Designing a minibinder against a CPCC family protein

The target is a small cysteine-rich protein of the CPCC family from Bacillales, and the sequence used here may be just one domain of it. The binding site joins loops from the early part of its chain to a later stretch of helices and loops.

Target sequence: MQREKCPCCGFPTLDERGGYDICELCNWEDDGQDDLYADEVWGGPNGDYSLTEARRNFNKHLIMYRDNINILSQTDKKLKPKRS

Starting binder, 82 residues: NSEEEKMAFIEFMREMAEALREDPDAMEEYYDEVMQYRDAIPPSEFHKIMVLITLFMEEEDPEDQKRILDVLEKFLDNIENQ

Predicted complex (target, then binder):
């Protein structure tokens, strides 16, 4: 069975549209938002991100967030200073 | 050290991506070697690599396979520039 495409990244990472699945690639939680309402901020699980902004962020650094959350979420249990 | 291992992984992945553009079925032959690099980058970044590889292996449309490889190469660029 072919999986459904995430509206943010366009890849088939979802079991169904509008089911609140979290896309494993871009982290969009699919509340059913799509092209018609892409510029709106719905304020649910995706916070203050519109789909349009999430798409732009994915195209820039491959995640829905304004900064590269992969780097932020990779911070280990303790802060490590950058070594030269 | 980890920077040298990271760069070796990136070089391997770029060569793999170029080979997969010529022969998509070769991904199954590269899979074990990709897994040997799992400690070369942070775990959530490696997870994204494996998501892309899984999407590639499941995809049957050549144009969508190429798009996945384009995203993979961009992700590798992002990792290199961290």
């Amino acid at each position: 069975m072919q999986r459904e495409k995430c509206p943010c990244c366009g890849f088939p990472t979802l079991d169904e549209r509008g089911g609140y699945d979290i896309c494993e690639l871009c982290n969009w939680e699919d509340d059913g938002q799509d092209d018609l309402y892409a510029d709106e901020v719905w304020g649910g699980p995706n916070g203050d991100y519109s789909l349009t902004e999430a798409r732009r962020n994915f195209n820039k650094h491959l995640i829905m967030y304004r900064d590269n959350i992969n780097i932020l979420s990779q911070t280990d249990k303790k802060l490590k200073p950058k070594r030269s | 050290n980890s920077e040298e291992e990271k760069m070796a992984f990136i070089e391997f992945m770029r060569e793999m991506a170029e080979a997969l553009r010529e022969d998509p079925d070769a991904m199954e032959e590269y899979y074990d070697e990709v897994m040997q690099y799992r400690d070369a980058i942070p775990p959530s970044e490696f997870h994204k690599i494996m998501v892309l590889i899984t999407l590639f292996m499941e995809e049957e449309d050549p144009e969508d396979q190429k798009r996945i490889l384009d995203v993979l190469e961009k992700f590798l660029d992002n990792i290199e520039n961290q």

The binder meets the site with its third and fourth helices. Each mutant below is built on the running best and compared with it. All structures and outcomes are computer predictions, with binding judged from a modelled interface and never measured.

Mutant 1. K48R/L55A ranks lower than the starting design. On the binder's third helix, Lys48 lies against target Leu25 and hydrogen bonds to target Asn27 and the backbone of Glu24 and Leu25. Arginine keeps only the Leu25 bond and adds one to the target's Leu62 backbone. On the same helix, Leu55 covers target Phe11, Pro12 and Thr13, whereas alanine reaches only Pro12. The binder shifts and finds some new contacts, which apparently do not make up the difference.

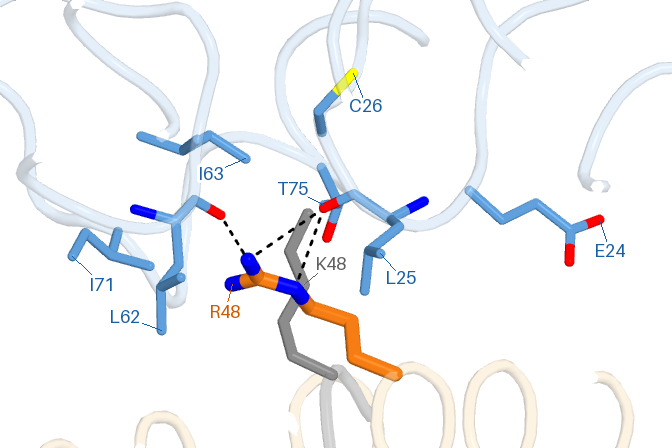
K48R near target Glu24, Leu25 and Leu62, with the old side chain in gray, the new one in orange and target residues in blue. Throughout, dashed lines are the polar contacts of just the one model drawn; the text goes by what most predictions agree on, which may be fewer bonds.

Mutant 2. With L55F/R67Q, predicted affinity falls sharply. Phenylalanine keeps the leucine's three partners and adds target Arg3. On the fourth helix, Gln67 gives up the arginine's contact with target Phe11, and binder Lys48 loses its bond to target Asn27. The ring may be too bulky here, or the loss at 67 may be to blame.

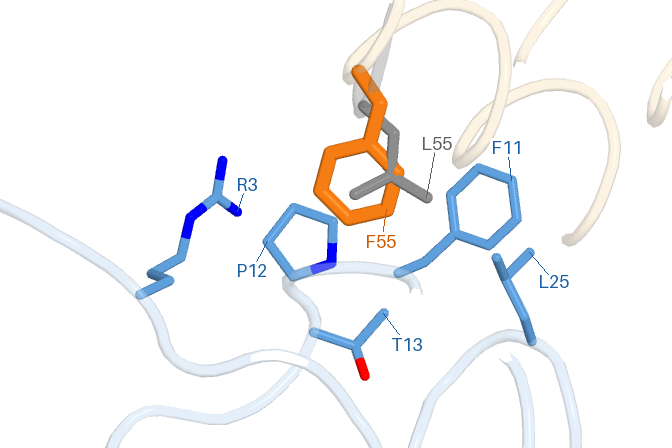
L55F beside target Arg3, Phe11, Pro12 and Thr13.

Mutant 3. H47R/N78Q outperforms the starting design in silico and becomes the running best. Asn78, on the binder's fourth helix, only grazes target His61 and Leu62. Glutamine carries the same amide one carbon farther out, where it hydrogen bonds to the target's His61 backbone and Asn68 and rests against its Ile71. Binder Lys48 trades target Asn27 for Asn70, which binder Phe75 now touches too. Arg47, on the third helix, makes no lasting contact, so the glutamine's reach is the likelier explanation, though it is not tested alone.

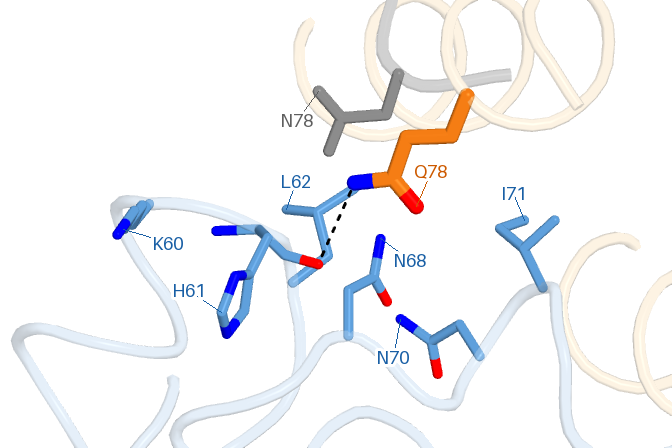
N78Q among target His61, Asn68 and Ile71.

Mutant 4. P43D/E58Y is disfavored by the calculation. Binder position 43, early in the third helix, holds no steady contact with either side chain. At the other end of that helix, Glu58 forms a salt bridge with target Arg3, while the neutral tyrosine merely brushes target Met1. Binder Gln78 also slips off target Ile71. Losing the charge pair is a plausible cause.

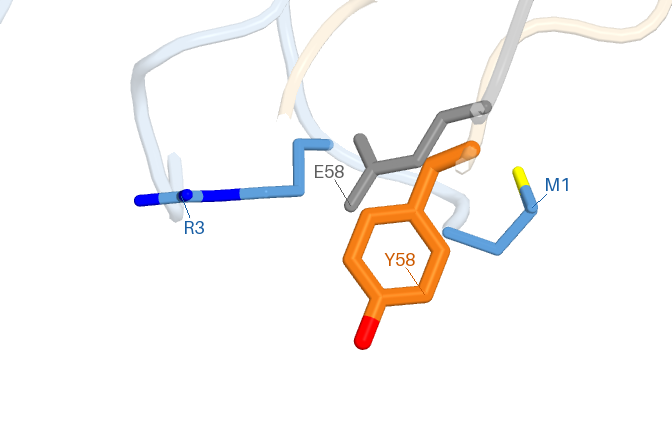
E58Y with target Met1 and Arg3.

Mutant 5. E58W/I68F is far inferior by the score. Tryptophan lies against target Arg3 but cannot replace the salt bridge. On the fourth helix, Phe68 keeps the isoleucine's contact with target Phe11 and adds Pro12, and binder Arg67 gains a bond to the target's Cys9 backbone. Elsewhere, binder Lys48 loses its packing with target Leu25, and both it and binder Phe75 let go of target Asn70. Extra bulk at one end of the interface may be loosening the other.

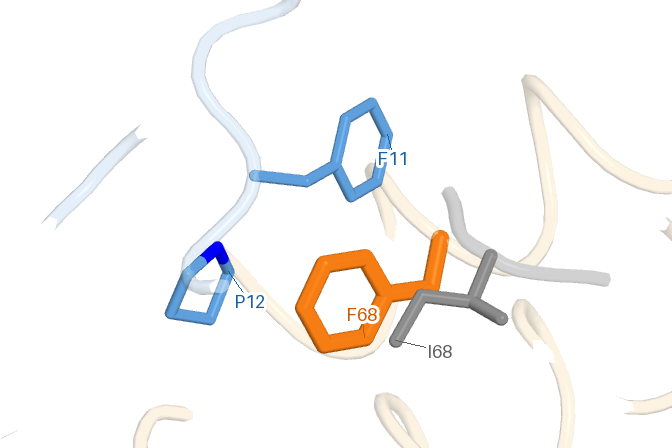
I68F next to target Phe11 and Pro12.

Mutant 6. E45V/E59Y ranks much lower. In the running best, Glu45 on the third helix leans on target Ile71, which the shorter valine hardly reaches. Glu59, in the loop after that helix, hydrogen bonds to target Gln2, and tyrosine exchanges this for contact with target Pro12. The links to target Asn70 go again, as does binder Leu55's contact with target Thr13. The more hydrophobic pair seems to fit these edges poorly.

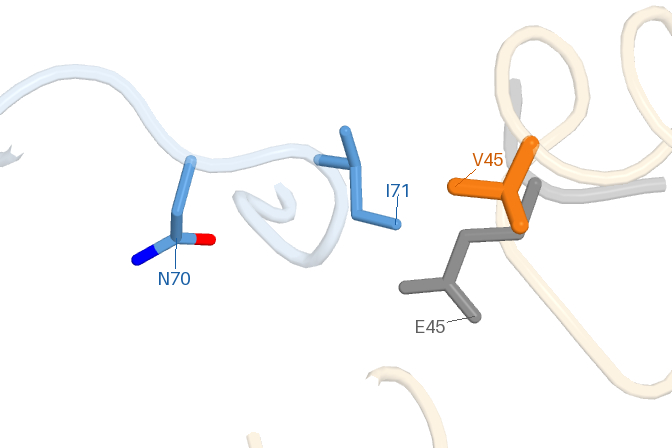
E45V near target Asn70 and Ile71.

Mutant 7. P43A/S44D leaves predicted affinity about the same, and the running best stands. Both positions sit at the start of the binder's third helix. Ser44 only skims target Asn70, Ser73 and Gln74, and neither new side chain settles against the target. This corner appears to contribute little.

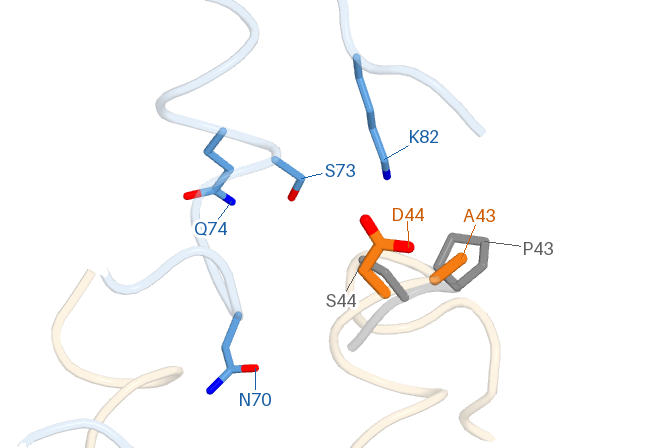
S44D and P43A, with target Asn70, Ser73 and Gln74.

Mutant 8. P42E/K74Y underperforms by a wide margin in silico. Position 42, in a binder loop, has no stable partner before or after. Lys74, on the fourth helix, lies along target Leu62 and hydrogen bonds to the target's Asn59 backbone. Tyrosine bonds to the target's Lys60 backbone instead and touches Lys60, His61 and Leu62. Meanwhile binder Lys48 and Phe75 lose target Asn70, and the lysine loses its packing with target Leu25. A rigid ring may be a poor substitute for a flexible, charged chain, although removing the proline could also matter.

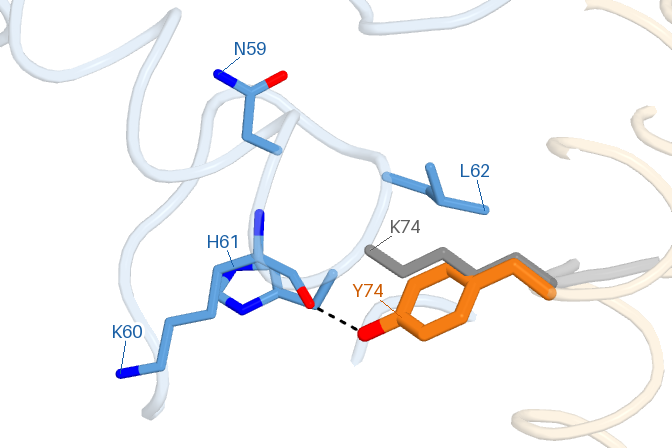
K74Y alongside target Asn59, Lys60, His61 and Leu62.

Mutant 9. The calculation strongly disfavors T54L/I79M. Thr54 on the third helix and Ile79 on the fourth make only glancing contact with target Arg3 and Ile71, respectively, and their replacements hold none. The larger changes are indirect: binder Glu58 loses its salt bridge, and binder Lys48 loses its Leu25 packing and Asn70 bond on the target. The contacts do not show why these peripheral mutations reach so far.

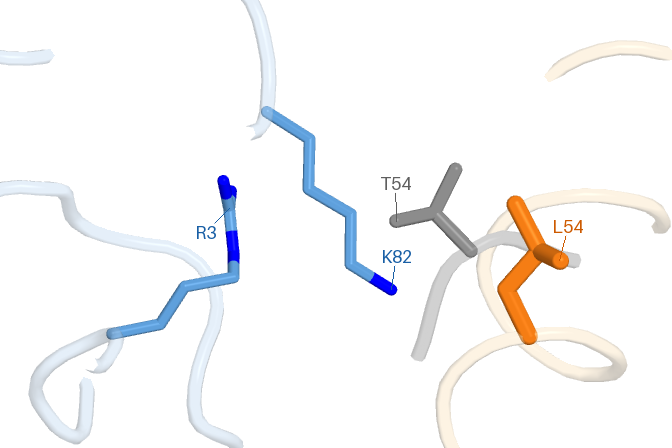
T54L with target Arg3 and Lys82.

Mutant 10. Predicted affinity drops steeply for E45T/L55F. The binder shifts, with Thr45 meeting target Leu72 in place of Ile71 and Phe55 adding target Leu25 to the leucine's partners. Despite a few other new contacts, the salt bridge to target Arg3 breaks, binder Val71 leaves target Leu62, and binder Lys48 leaves target Asn70. Both mutants carrying Phe55 fare badly, which suggests that touching more residues here does not mean fitting better.

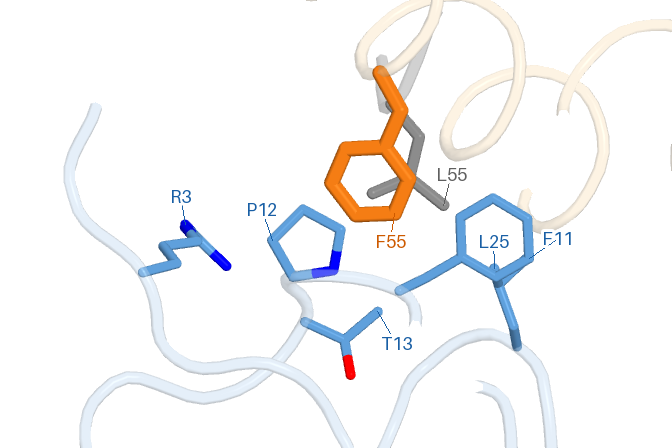
L55F among target Phe11, Pro12, Thr13 and Leu25.

Mutant 11. E45Y/K74H is inferior by the score. Tyr45 also moves from target Ile71 to Leu72. His74 stays against target Leu62 but drops the bond to the Asn59 backbone, perhaps because it is too short. Binder Arg47 gains a salt bridge with target Asp76, yet the links to target Asn68 and Asn70 are lost.

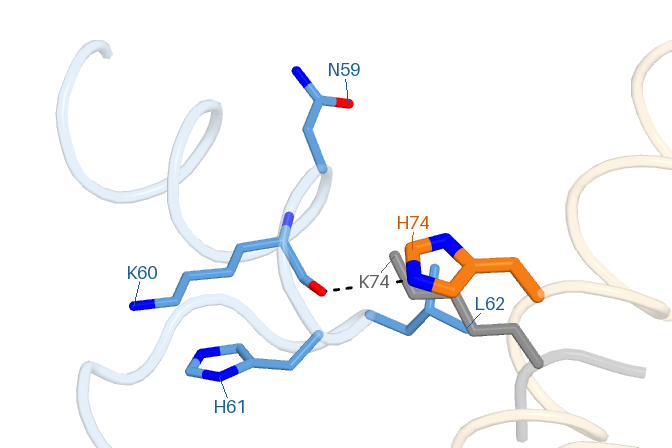
K74H near target Asn59 and Leu62.

Mutant 12. E45V/L55A ranks far below the running best. Val45 meets target Leu72 instead of Ile71, and Ala55 touches target Phe11 and Pro12 but misses Thr13. Binder Lys48 loses its bonds to target Leu25 and Asn70, and the salt bridge to target Arg3 goes. The Arg47 bridge to target Asp76 reappears, and binder Leu52 reaches target Phe11, without rescuing the result. Alanine probably leaves this patch underfilled.

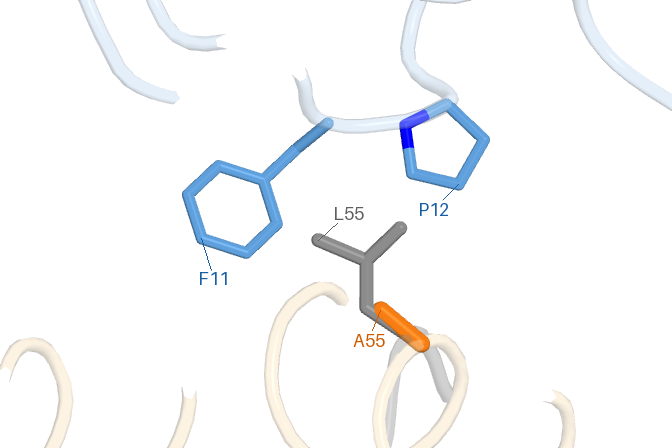
L55A by target Phe11 and Pro12, with the old binder laid onto the new pose.

Mutant 13. Predicted affinity rises with S44A/K74R, which becomes the running best. Ala44 gives up the serine's faint contacts, and Arg74 does just what lysine did, bonding to the target's Asn59 backbone and lying along Leu62. The contacts therefore do not explain the gain. Arginine may offer better hydrogen bond geometry, and alanine may steady the helix, but neither is tested separately.

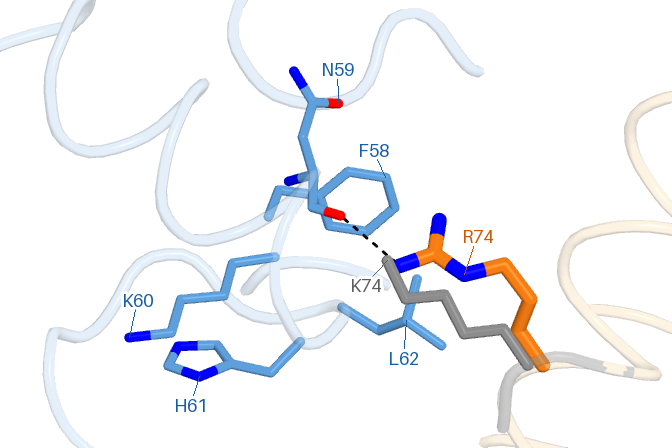
K74R beside target Asn59 and Leu62.

Mutant 14. V51A/L55V underperforms the new running best in silico. Both mutations trim the binder's third helix. Val51 touches target Glu24 and Leu25, and alanine keeps only Leu25, while Val55 falls short of target Thr13. A few contacts form nearby, but binder Val71, Phe75 and Gln82 lose target Leu62, Asn70 and Ile71, respectively. The smaller side chains may seat the whole binder less well.

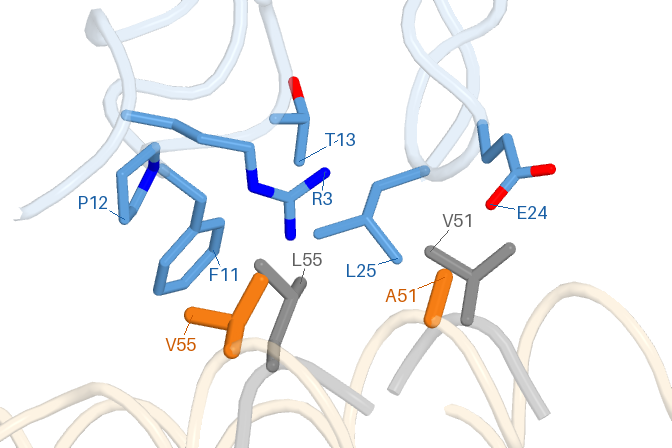
L55V and V51A facing target Phe11, Pro12, Thr13, Glu24 and Leu25.

Mutant 15. R67L/Q82W ranks lower. Leu67 makes firmer contact with target Phe11 than the arginine, which by now only grazes it. At the binder's C-terminus, tryptophan rests on target Ile71 just as glutamine does. No contact is lost, so the interface offers no clear reason for the decline.

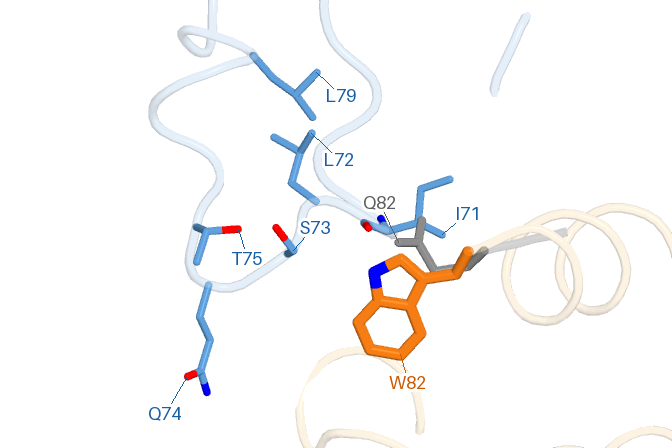
Q82W near target Ile71 and Leu72.

Mutant 16. K48Q/V71T is heavily disfavored by the calculation. Gln48 keeps the bond to the target's Leu25 backbone but lacks the positive charge. On the fourth helix, Val71 spans target Phe11 and Leu62, whereas threonine touches only Phe11. Binder Arg67 gains a bond to the target's Cys9 backbone, while binder Phe75 and Gln82 lose target Asn70 and Ile71. A hydroxyl between two hydrophobic side chains is a likely liability, and the lost charge may add to it.

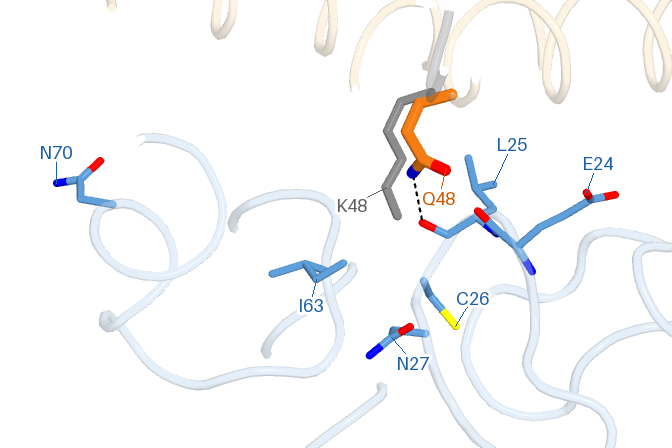
K48Q among target Glu24, Leu25 and Asn27.

The overall best is mutant 13, which carries S44A/H47R/K74R/N78Q. It ranks far higher than the starting design, and its interface is predicted with confidence.

Final binder: NSEEEKMAFIEFMREMAEALREDPDAMEEYYDEVMQYRDAIPPAEFRKIMVLITLFMEEEDPEDQKRILDVLERFLDQIENQ

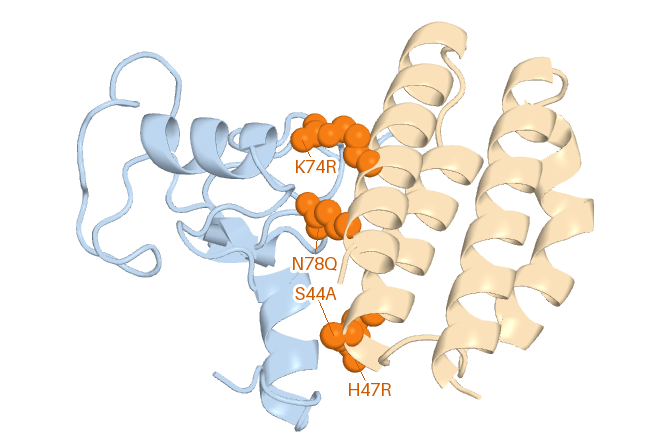
The final complex, with the target in pale blue, the binder in pale orange and side chains that differ from the start as orange spheres.

The predictions favor a center of moderately sized hydrophobic side chains, though paired mutations make each position's share an inference. Binder Leu55 covers target Phe11, Pro12 and Thr13, and every mutant with a larger or smaller residue there ranks lower. Binder Val51 and Leu52 meet target Leu25, while binder Ile68, Val71 and Phe75 together cover target Phe11 and Leu62.

Around that center, the calculation prefers polar side chains with reach. Binder Lys48 bonds to the target's Leu25 backbone, Arg74 to its Asn59 backbone, and Gln78 to its His61 backbone and Asn68. Binder Glu58 and Glu59 pair with target Arg3 and Gln2. The changes to avoid, by these predictions, are aromatic rings in place of the polar anchors, a polar residue at binder position 71, and replacing binder Glu45. A new contact is seldom worth having if established ones loosen elsewhere.